# Side-chain swaps in a nanobody against RaiA

The target was ribosome-associated translation inhibitor RaiA from Flavobacteriia, possibly a single domain of it: MNVAVHSVHFKASNRLLAYVQSKVETVTKVSDRVNKATVFLRLDNNHMHENKIAEVCIYLPGREVVVKKEAKTFEKSVALAMEALHRIIKRNKGKYLSFKKR

The starting nanobody, numbered sequentially along its chain, was: QVKLEESGGGLVQAGRSLRLSCAASEHLSSFRAMGWFRQAPGKERESVAVIFTSGGSTSYADSVKGRFTISRDNAKKTLYLQMNSLKPEDTAVYYCAAFSRGSSGWDSWGQGTQVTVSS

Computed backbone of the complex, before any changes:
């Protein structure tokens, strides 16, 4: 699976990039049909709130799924995004498997 | 094919302002983000400002924060860069770029417009 990570106007550490890569690749545990993912890592200018935004887009045959989560760290925002993506994929996988058996 | 066309570059004295425009051939909703990049002679191309389609949030390079403003007009399919308090260090070719839905990166680029700031 191809994962492209874009940190926007900040330099992500090698540790963070490796964490994001590893975490996004866990999508293969819930689907063998995801062929690529793209991630924006960016900062929200509102310093009164949790400001580390991860926007994760995964690509399935014929569609894309995008989740955006905000947290105090990028590790947490990515984890929250992947939890949401896993739920979406599992729900759609049940529908897809039923269609495919026809 | 997405086409992007920059305009508004030129020669300007330090401390003055310029506004760059970028006309897109498609609705701006076809992009996940749009941005302005620049390349000075002998340097690598660098990101200057990005606007994200979802929510319209913006991000700026530290070197331009407080001086430059990215904005868009969806009805005109146009991206803008307002450049205030220009410095000689801002001299570069400025490029409009778009990150299309379905892309892994910045996949559409304009031809560039020259900005020259004299002291």
């Amino acid at each position: 699976m191809n994962v492209a990570v874009h940190s926007v106007h900040f330099k992500a550490s090698n540790r963070l990039l490796a964490y994001v890569q590893s975490k996004v690749e866990t999508v293969t545990k819930v689907s063998d049909r995801v062929n690529k993912a793209t991630v924006f890592l960016r900062l929200d200018n509102n310093h009164m709130h949790e400001n580390k935004i991860a926007e994760v887009c995964i690509y399935l045959p014929g569609r894309e799924v995008v989740v955006k989560k905000e947290a105090k760290t990028f590790e947490k925002s990515v984890a929250l995004a992947m939890e949401a993506l896993h739920r979406i994929i599992k729900r759609n996988k049940g529908k897809y498997l039923s269609f495919k058996k026809r | 094919q997405v086409k992007l066309e920059e305009s508004g570059g030129g020669l300007v004295q330090a401390g003055r302002s310029l506004r760059l425009s970028c006309a897109a051939s498609e609705h701006l909703s076809s992009f996940r983000a749009m941005g302005w990049f620049r390349q000075a002679p002998g340097k690598e191309r660098e990101s200057v400002a990005v606007i994200f389609t979802s929510g319209g949030s913006t991000s700026y390079a530290d070197s331009v924060k407080g001086r430059f403003t990215i904005s868009r007009d969806n009805a005109k399919k146009t991206l803008y860069l307002q450049m205030n308090s220009l410095k000689p260090e801002d001299t570069a070719v400025y490029y409009c770029a778009a990150f299309s839905r379905g892309s892994s990166g910045w996949d559409s680029w304009g031809q560039g417009t020259q900005v020259t700031v004299s002291s």

All structures and binding outcomes were predicted, and none was measured.

## p.Ser57Leu + p.Gly102Pro

This variant was predicted to be severely damaging, and could not be placed reliably on the target. In the starting binder, Ser57 in CDR2 hydrogen-bonded to target Arg42, and the backbone of Gly102 in CDR3 to target Lys36. Leucine has no hydroxyl and proline restricts the backbone, so either swap could have contributed.

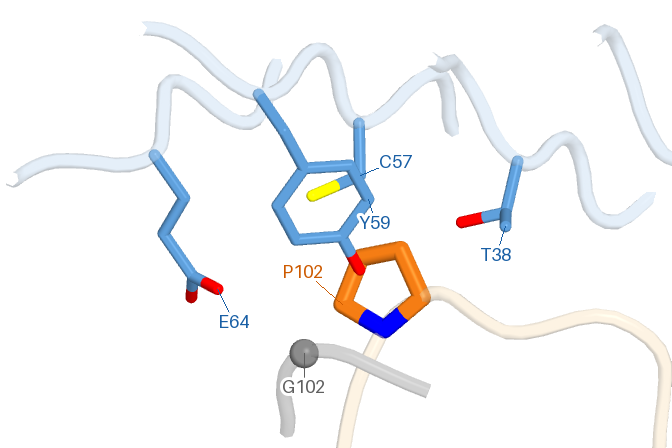
The p.Gly102Pro swap, laid onto the earlier pose, is shown with the old residue gray, the new one orange and target Thr38, Cys57, Tyr59 and Glu64 blue. Throughout, dashed lines are the polar contacts of just the one model drawn; the text counts only contacts that most of the models share.

## p.Ser57Tyr + p.Ser103Ile

The calculation disfavored this pair. Binder Tyr57 exchanged serine's hydrogen bond for packing against target Arg42 and a bond to the Leu43 backbone. In CDR3, Ile103 lost the backbone bond to target Tyr59 and only grazed Lys36, Thr38 and Tyr59. That loss may have outweighed the tyrosine's new contacts.

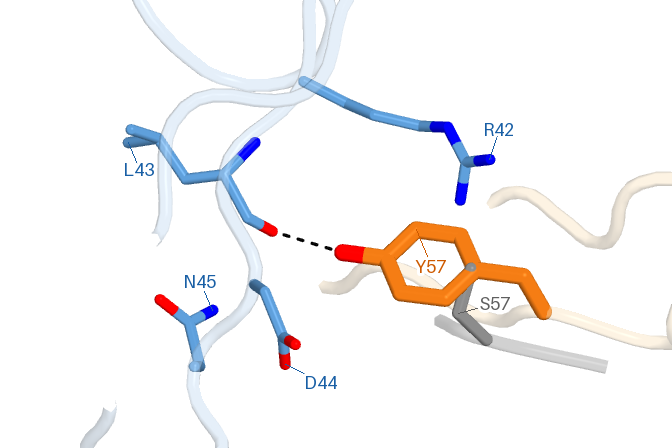
The p.Ser57Tyr swap is shown with target Arg42, Leu43, Asp44 and Asn45.

## p.Ser59Val + p.Ser104Thr

The predicted effect was strongly negative, leaving the binding mode uncertain. Binder Ser59 in CDR2 had hydrogen-bonded to target His9, which a valine side chain cannot do. Ser104 in CDR3 had bonded to target His6 through its backbone, which threonine retains, making the CDR2 swap the likelier suspect.

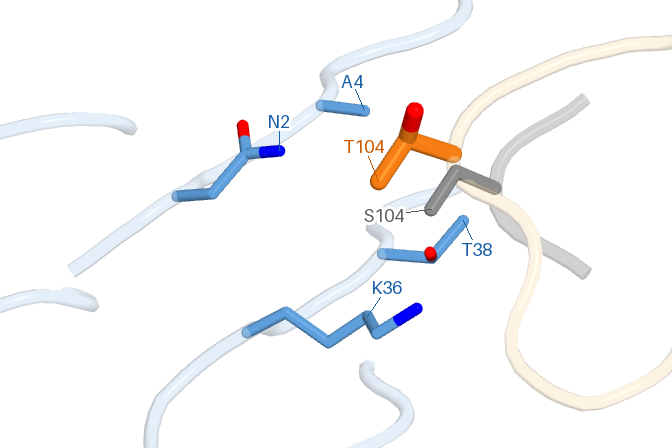
The p.Ser104Thr swap is shown with target Asn2, Ala4, Lys36 and Thr38.

## p.Arg32Ala + p.Ser104Gly

This variant was predicted to bind far worse, and no dependable complex emerged. Binder Arg32 in CDR1 had hydrogen-bonded to target Thr38, rested against Phe40 and Cys57, and formed a salt bridge with Glu55. Alanine lacks both its reach and its charge, while glycine may have loosened CDR3.

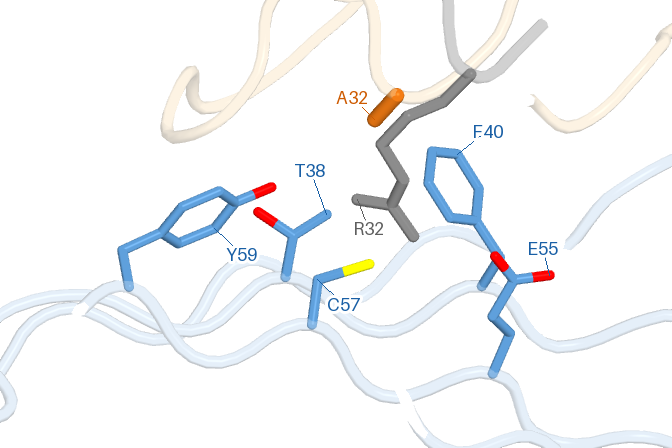
The p.Arg32Ala swap is shown with target Thr38, Phe40, Glu55, Cys57 and Tyr59.

## p.Arg32Val + p.Arg101Trp

These swaps were strongly disfavored by the calculation, which found no convincing arrangement. They removed the binder's salt bridges from Arg32 to target Glu55 and from Arg101, in CDR3, to target Glu64. Hydrophobic side chains probably made poor partners for these acidic residues.

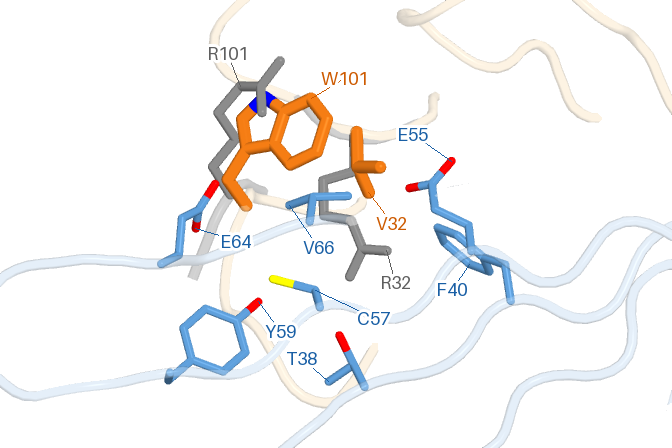
The p.Arg32Val + p.Arg101Trp swaps are laid onto the earlier pose near target Phe40, Glu55 and Glu64.

## p.Phe52Trp + p.Arg101Asp

The pair was predicted to be highly damaging, and its placement was unresolved. Binder Phe52 in CDR2 had lain against target Phe40 and Arg42, where tryptophan may have been too large. Aspartate would also have put a negative charge where arginine had paired with target Glu64.

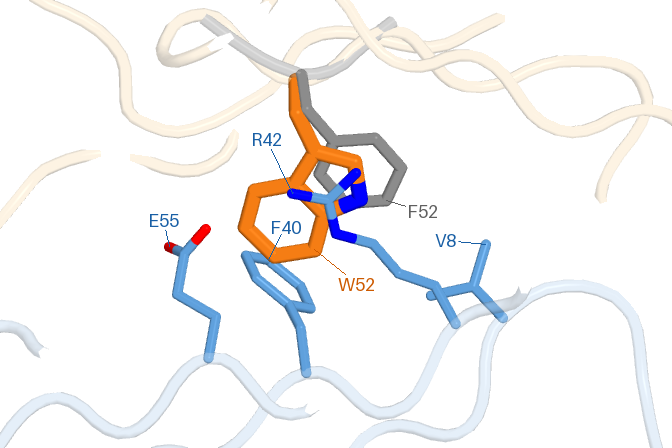
The p.Phe52Trp swap is laid onto the earlier pose near target Val8, Phe40, Arg42 and Glu55.

## p.Ala33Val + p.Ser104Ile

This variant was predicted to be advantageous and became the running best. In CDR1, Ala33 had scarcely reached target Phe40, whereas Val33 packed against it. Binder Ile104 kept the backbone bond to target His6 and added contact with Ala4. The added nonpolar surface on the target's strands plausibly outweighed a lost contact between binder Val50 and target Val8.

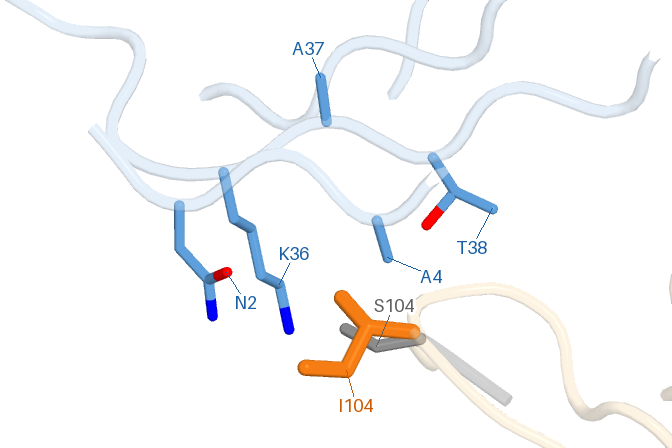
The p.Ser104Ile swap is shown with target Asn2, Ala4, Lys36, Ala37 and Thr38.

## p.Val50Ile + p.Phe52Tyr

The calculation strongly disfavored these CDR2 swaps and gave no trustworthy complex. Binder Val50 had rested against target His9, and Phe52 against Phe40 and Arg42. Each swap enlarged its side chain only slightly, suggesting little spare room at one or both sites.

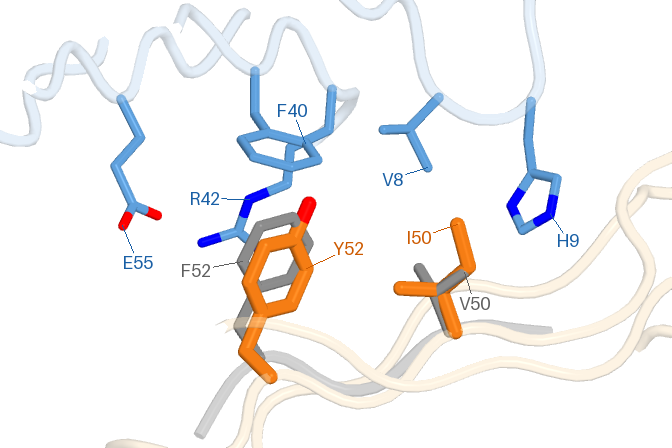
The p.Val50Ile + p.Phe52Tyr swaps are shown with target Val8, His9, Phe40 and Arg42.

## p.Arg32Thr + p.Ser103Pro

Much worse binding was predicted, with no reliable orientation. In the running best, binder Arg32 lay against target Phe40 and Cys57 and now paired with Glu64, while the Ser103 backbone bonded to target Thr38 and Tyr59. Threonine could not supply the salt bridge, and proline may have distorted the loop.

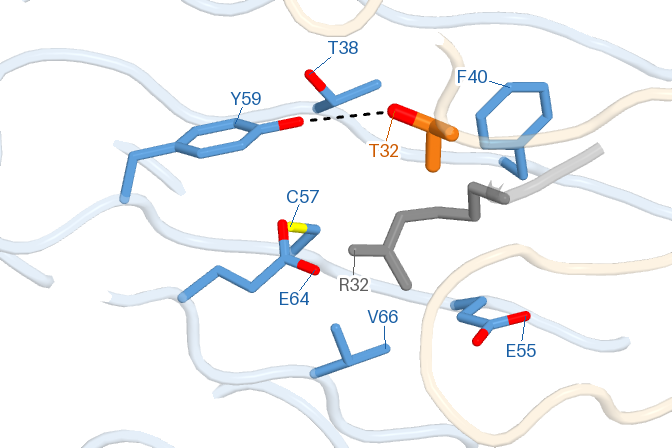
The p.Arg32Thr swap is shown with target Phe40, Glu55, Cys57 and Glu64.

## p.Phe99Tyr + p.Gly105Thr

The predicted effect was positive, and both CDR3 swaps entered the running best. Binder Tyr99 preserved the ring's contacts with target His6, Thr38 and Phe40 and added hydrogen bonds to His6 and Thr38. Gly105 had brushed His6, but Thr105 made no lasting contact, and binder Ile104 lost its backbone bond to His6. The new hydroxyl at 99 offered the likeliest explanation, although it was not tested alone.

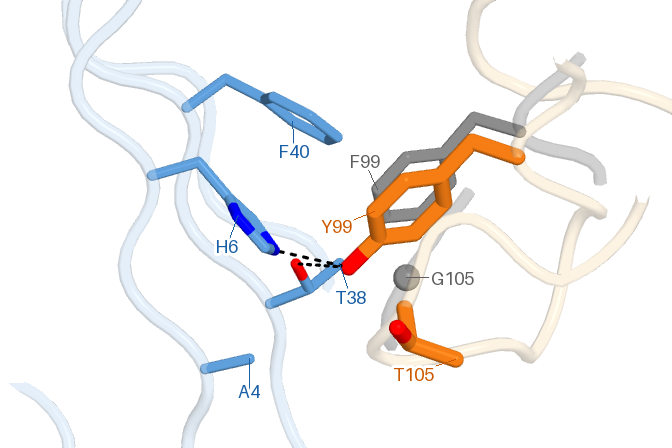
The p.Phe99Tyr + p.Gly105Thr swaps are shown with target Ala4, His6, Thr38 and Phe40.

## p.Phe52Lys + p.Ser57Tyr

This variant was predicted to bind much worse and could not be positioned with confidence. Lysine replaced the binder's ring against target Phe40 and Arg42 with a positive charge, which Arg42 might repel. Tyrosine added bulk where Ser57 had hydrogen-bonded to that same arginine.

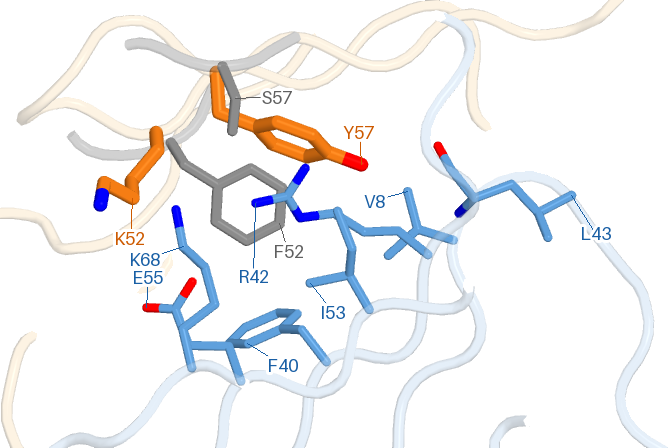
The p.Phe52Lys + p.Ser57Tyr swaps are laid onto the earlier pose near target Phe40, Arg42 and Leu43.

## p.Gly102Lys + p.Ile104Val

The predicted effect was sharply negative. Binder Lys102 kept glycine's backbone bond to target Lys36 but lost the one to Tyr59. Val104 retained contact with target Ala4 and Lys36, traded Asn2 for Thr38, and regained the backbone bond to His6. Elsewhere, binder Arg32 lost its salt bridge to target Glu64, so a shift in CDR3 may have disturbed the wider interface.

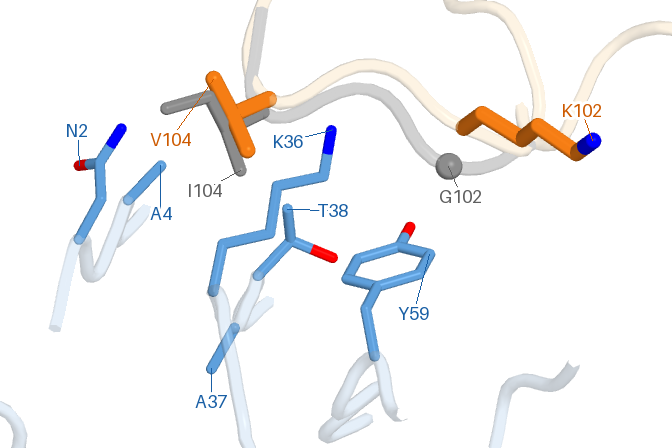
The p.Gly102Lys + p.Ile104Val swaps are shown with target Asn2, Ala4, Lys36, Thr38 and Tyr59.

## p.Ser59Leu + p.Ser103Gly

These swaps were predicted to be very damaging, leaving the complex ill defined. Binder Ser103 had by then only skimmed target Thr38 and Tyr59, whereas Ser59 still hydrogen-bonded to His9. Leucine, like valine earlier, removed that hydroxyl, though extra CDR3 flexibility from glycine could also have mattered.

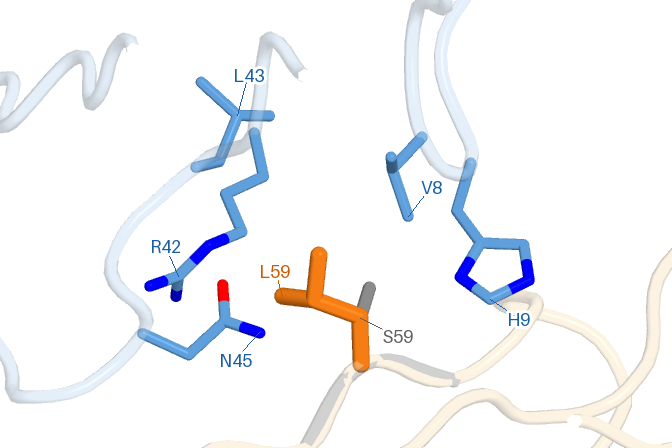
The p.Ser59Leu swap is laid onto the earlier pose near target Val8, His9 and Arg42.

## p.Arg32Lys + p.Arg101Glu

The calculation heavily disfavored this variant and settled on no credible binding mode. Both binder arginines had paired with target Glu64. Lysine kept the charge at 32, but glutamate at 101 would be expected to repel Glu64, so whether lysine alone could serve remained open.

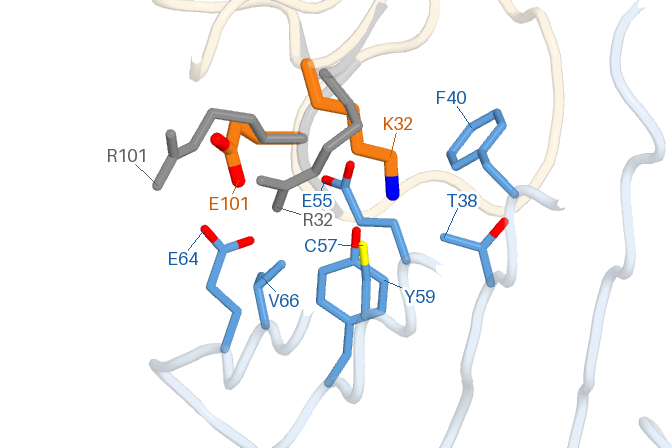
The p.Arg32Lys + p.Arg101Glu swaps are laid onto the earlier pose near target Phe40, Cys57 and Glu64.

## p.Thr53Ile + p.Ser57Ala

This CDR2 pair was predicted to bind better and was carried into the running best. Neither threonine nor isoleucine at binder position 53 touched the target consistently. Ala57 gave up the hydrogen bond to target Arg42 and kept only a glancing contact. The contacts did not explain the gain, but the bond was evidently dispensable here.

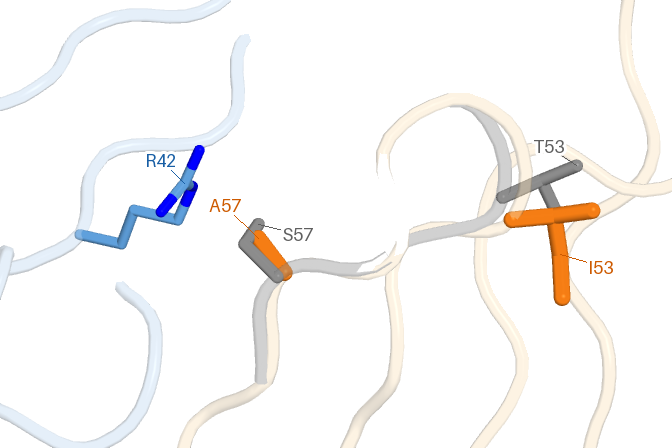
The p.Thr53Ile + p.Ser57Ala swaps are shown with target Arg42.

## p.Val33Ile + p.Tyr99Val

The pair was predicted to be severely damaging, and its fit to the target was indeterminate. Valine at binder position 99 removed the ring that met target His6, Thr38 and Phe40, along with its hydrogen-bonding hydroxyl. Isoleucine at 33 may also have crowded Phe40, where valine had fitted.

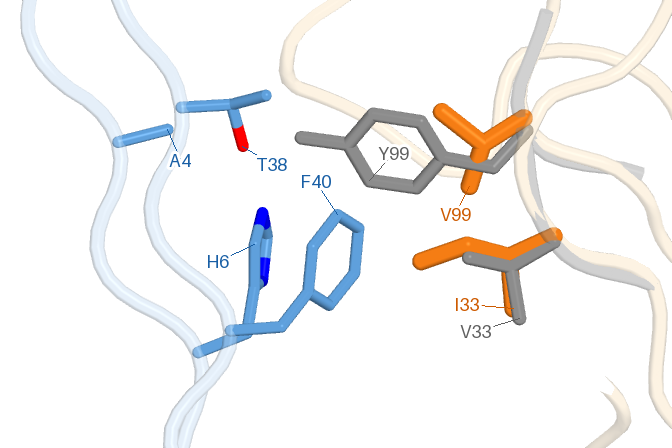
The p.Val33Ile + p.Tyr99Val swaps are laid onto the earlier pose near target His6, Thr38 and Phe40.

## The resulting design

The best design overall carried p.Ala33Val + p.Thr53Ile + p.Ser57Ala + p.Phe99Tyr + p.Ser104Ile + p.Gly105Thr. It was predicted to bind far better than the starting nanobody, with a confidently modelled interface.

Its sequence was: QVKLEESGGGLVQAGRSLRLSCAASEHLSSFRVMGWFRQAPGKERESVAVIFISGGATSYADSVKGRFTISRDNAKKTLYLQMNSLKPEDTAVYYCAAYSRGSITWDSWGQGTQVTVSS

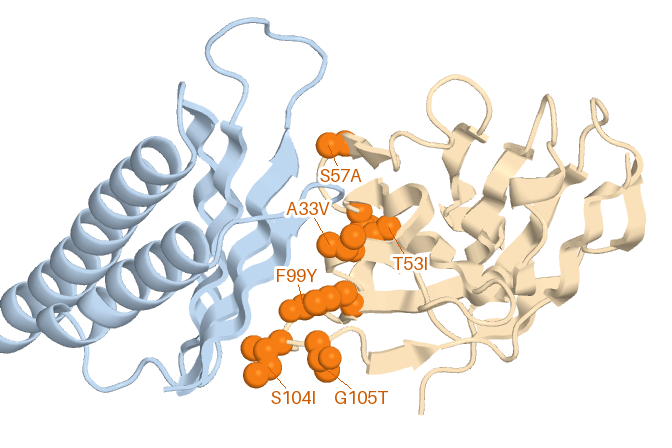
The final complex is shown with the target pale blue, the binder pale orange and the side chains that differ from the start as orange spheres.

## What RaiA wants from a binder

The predictions favored enclosing target Phe40 with the binder's Arg32, Val33, Phe52 and Tyr99. Position 99 suited an aromatic ring whose hydroxyl could reach target His6 and Thr38. Arginines at 32 and 101 complemented target Glu64, and nonpolar Ile104 covered target Asn2, Ala4 and Lys36, with Gly102 bonding through its backbone to Lys36 and Tyr59. Target His9 was held by hydrogen bonds from binder Ser47, Ser59 and the Tyr60 backbone, with Val50 alongside. At binder position 57, a small side chain fared best.

The calculations disfavored variants that replaced either arginine, Phe52 or Ser59, put bulk at 57, altered Gly102 or Ser103, or removed the ring at 99. Because every swap came with a partner, these preferences remained inferences from pairs.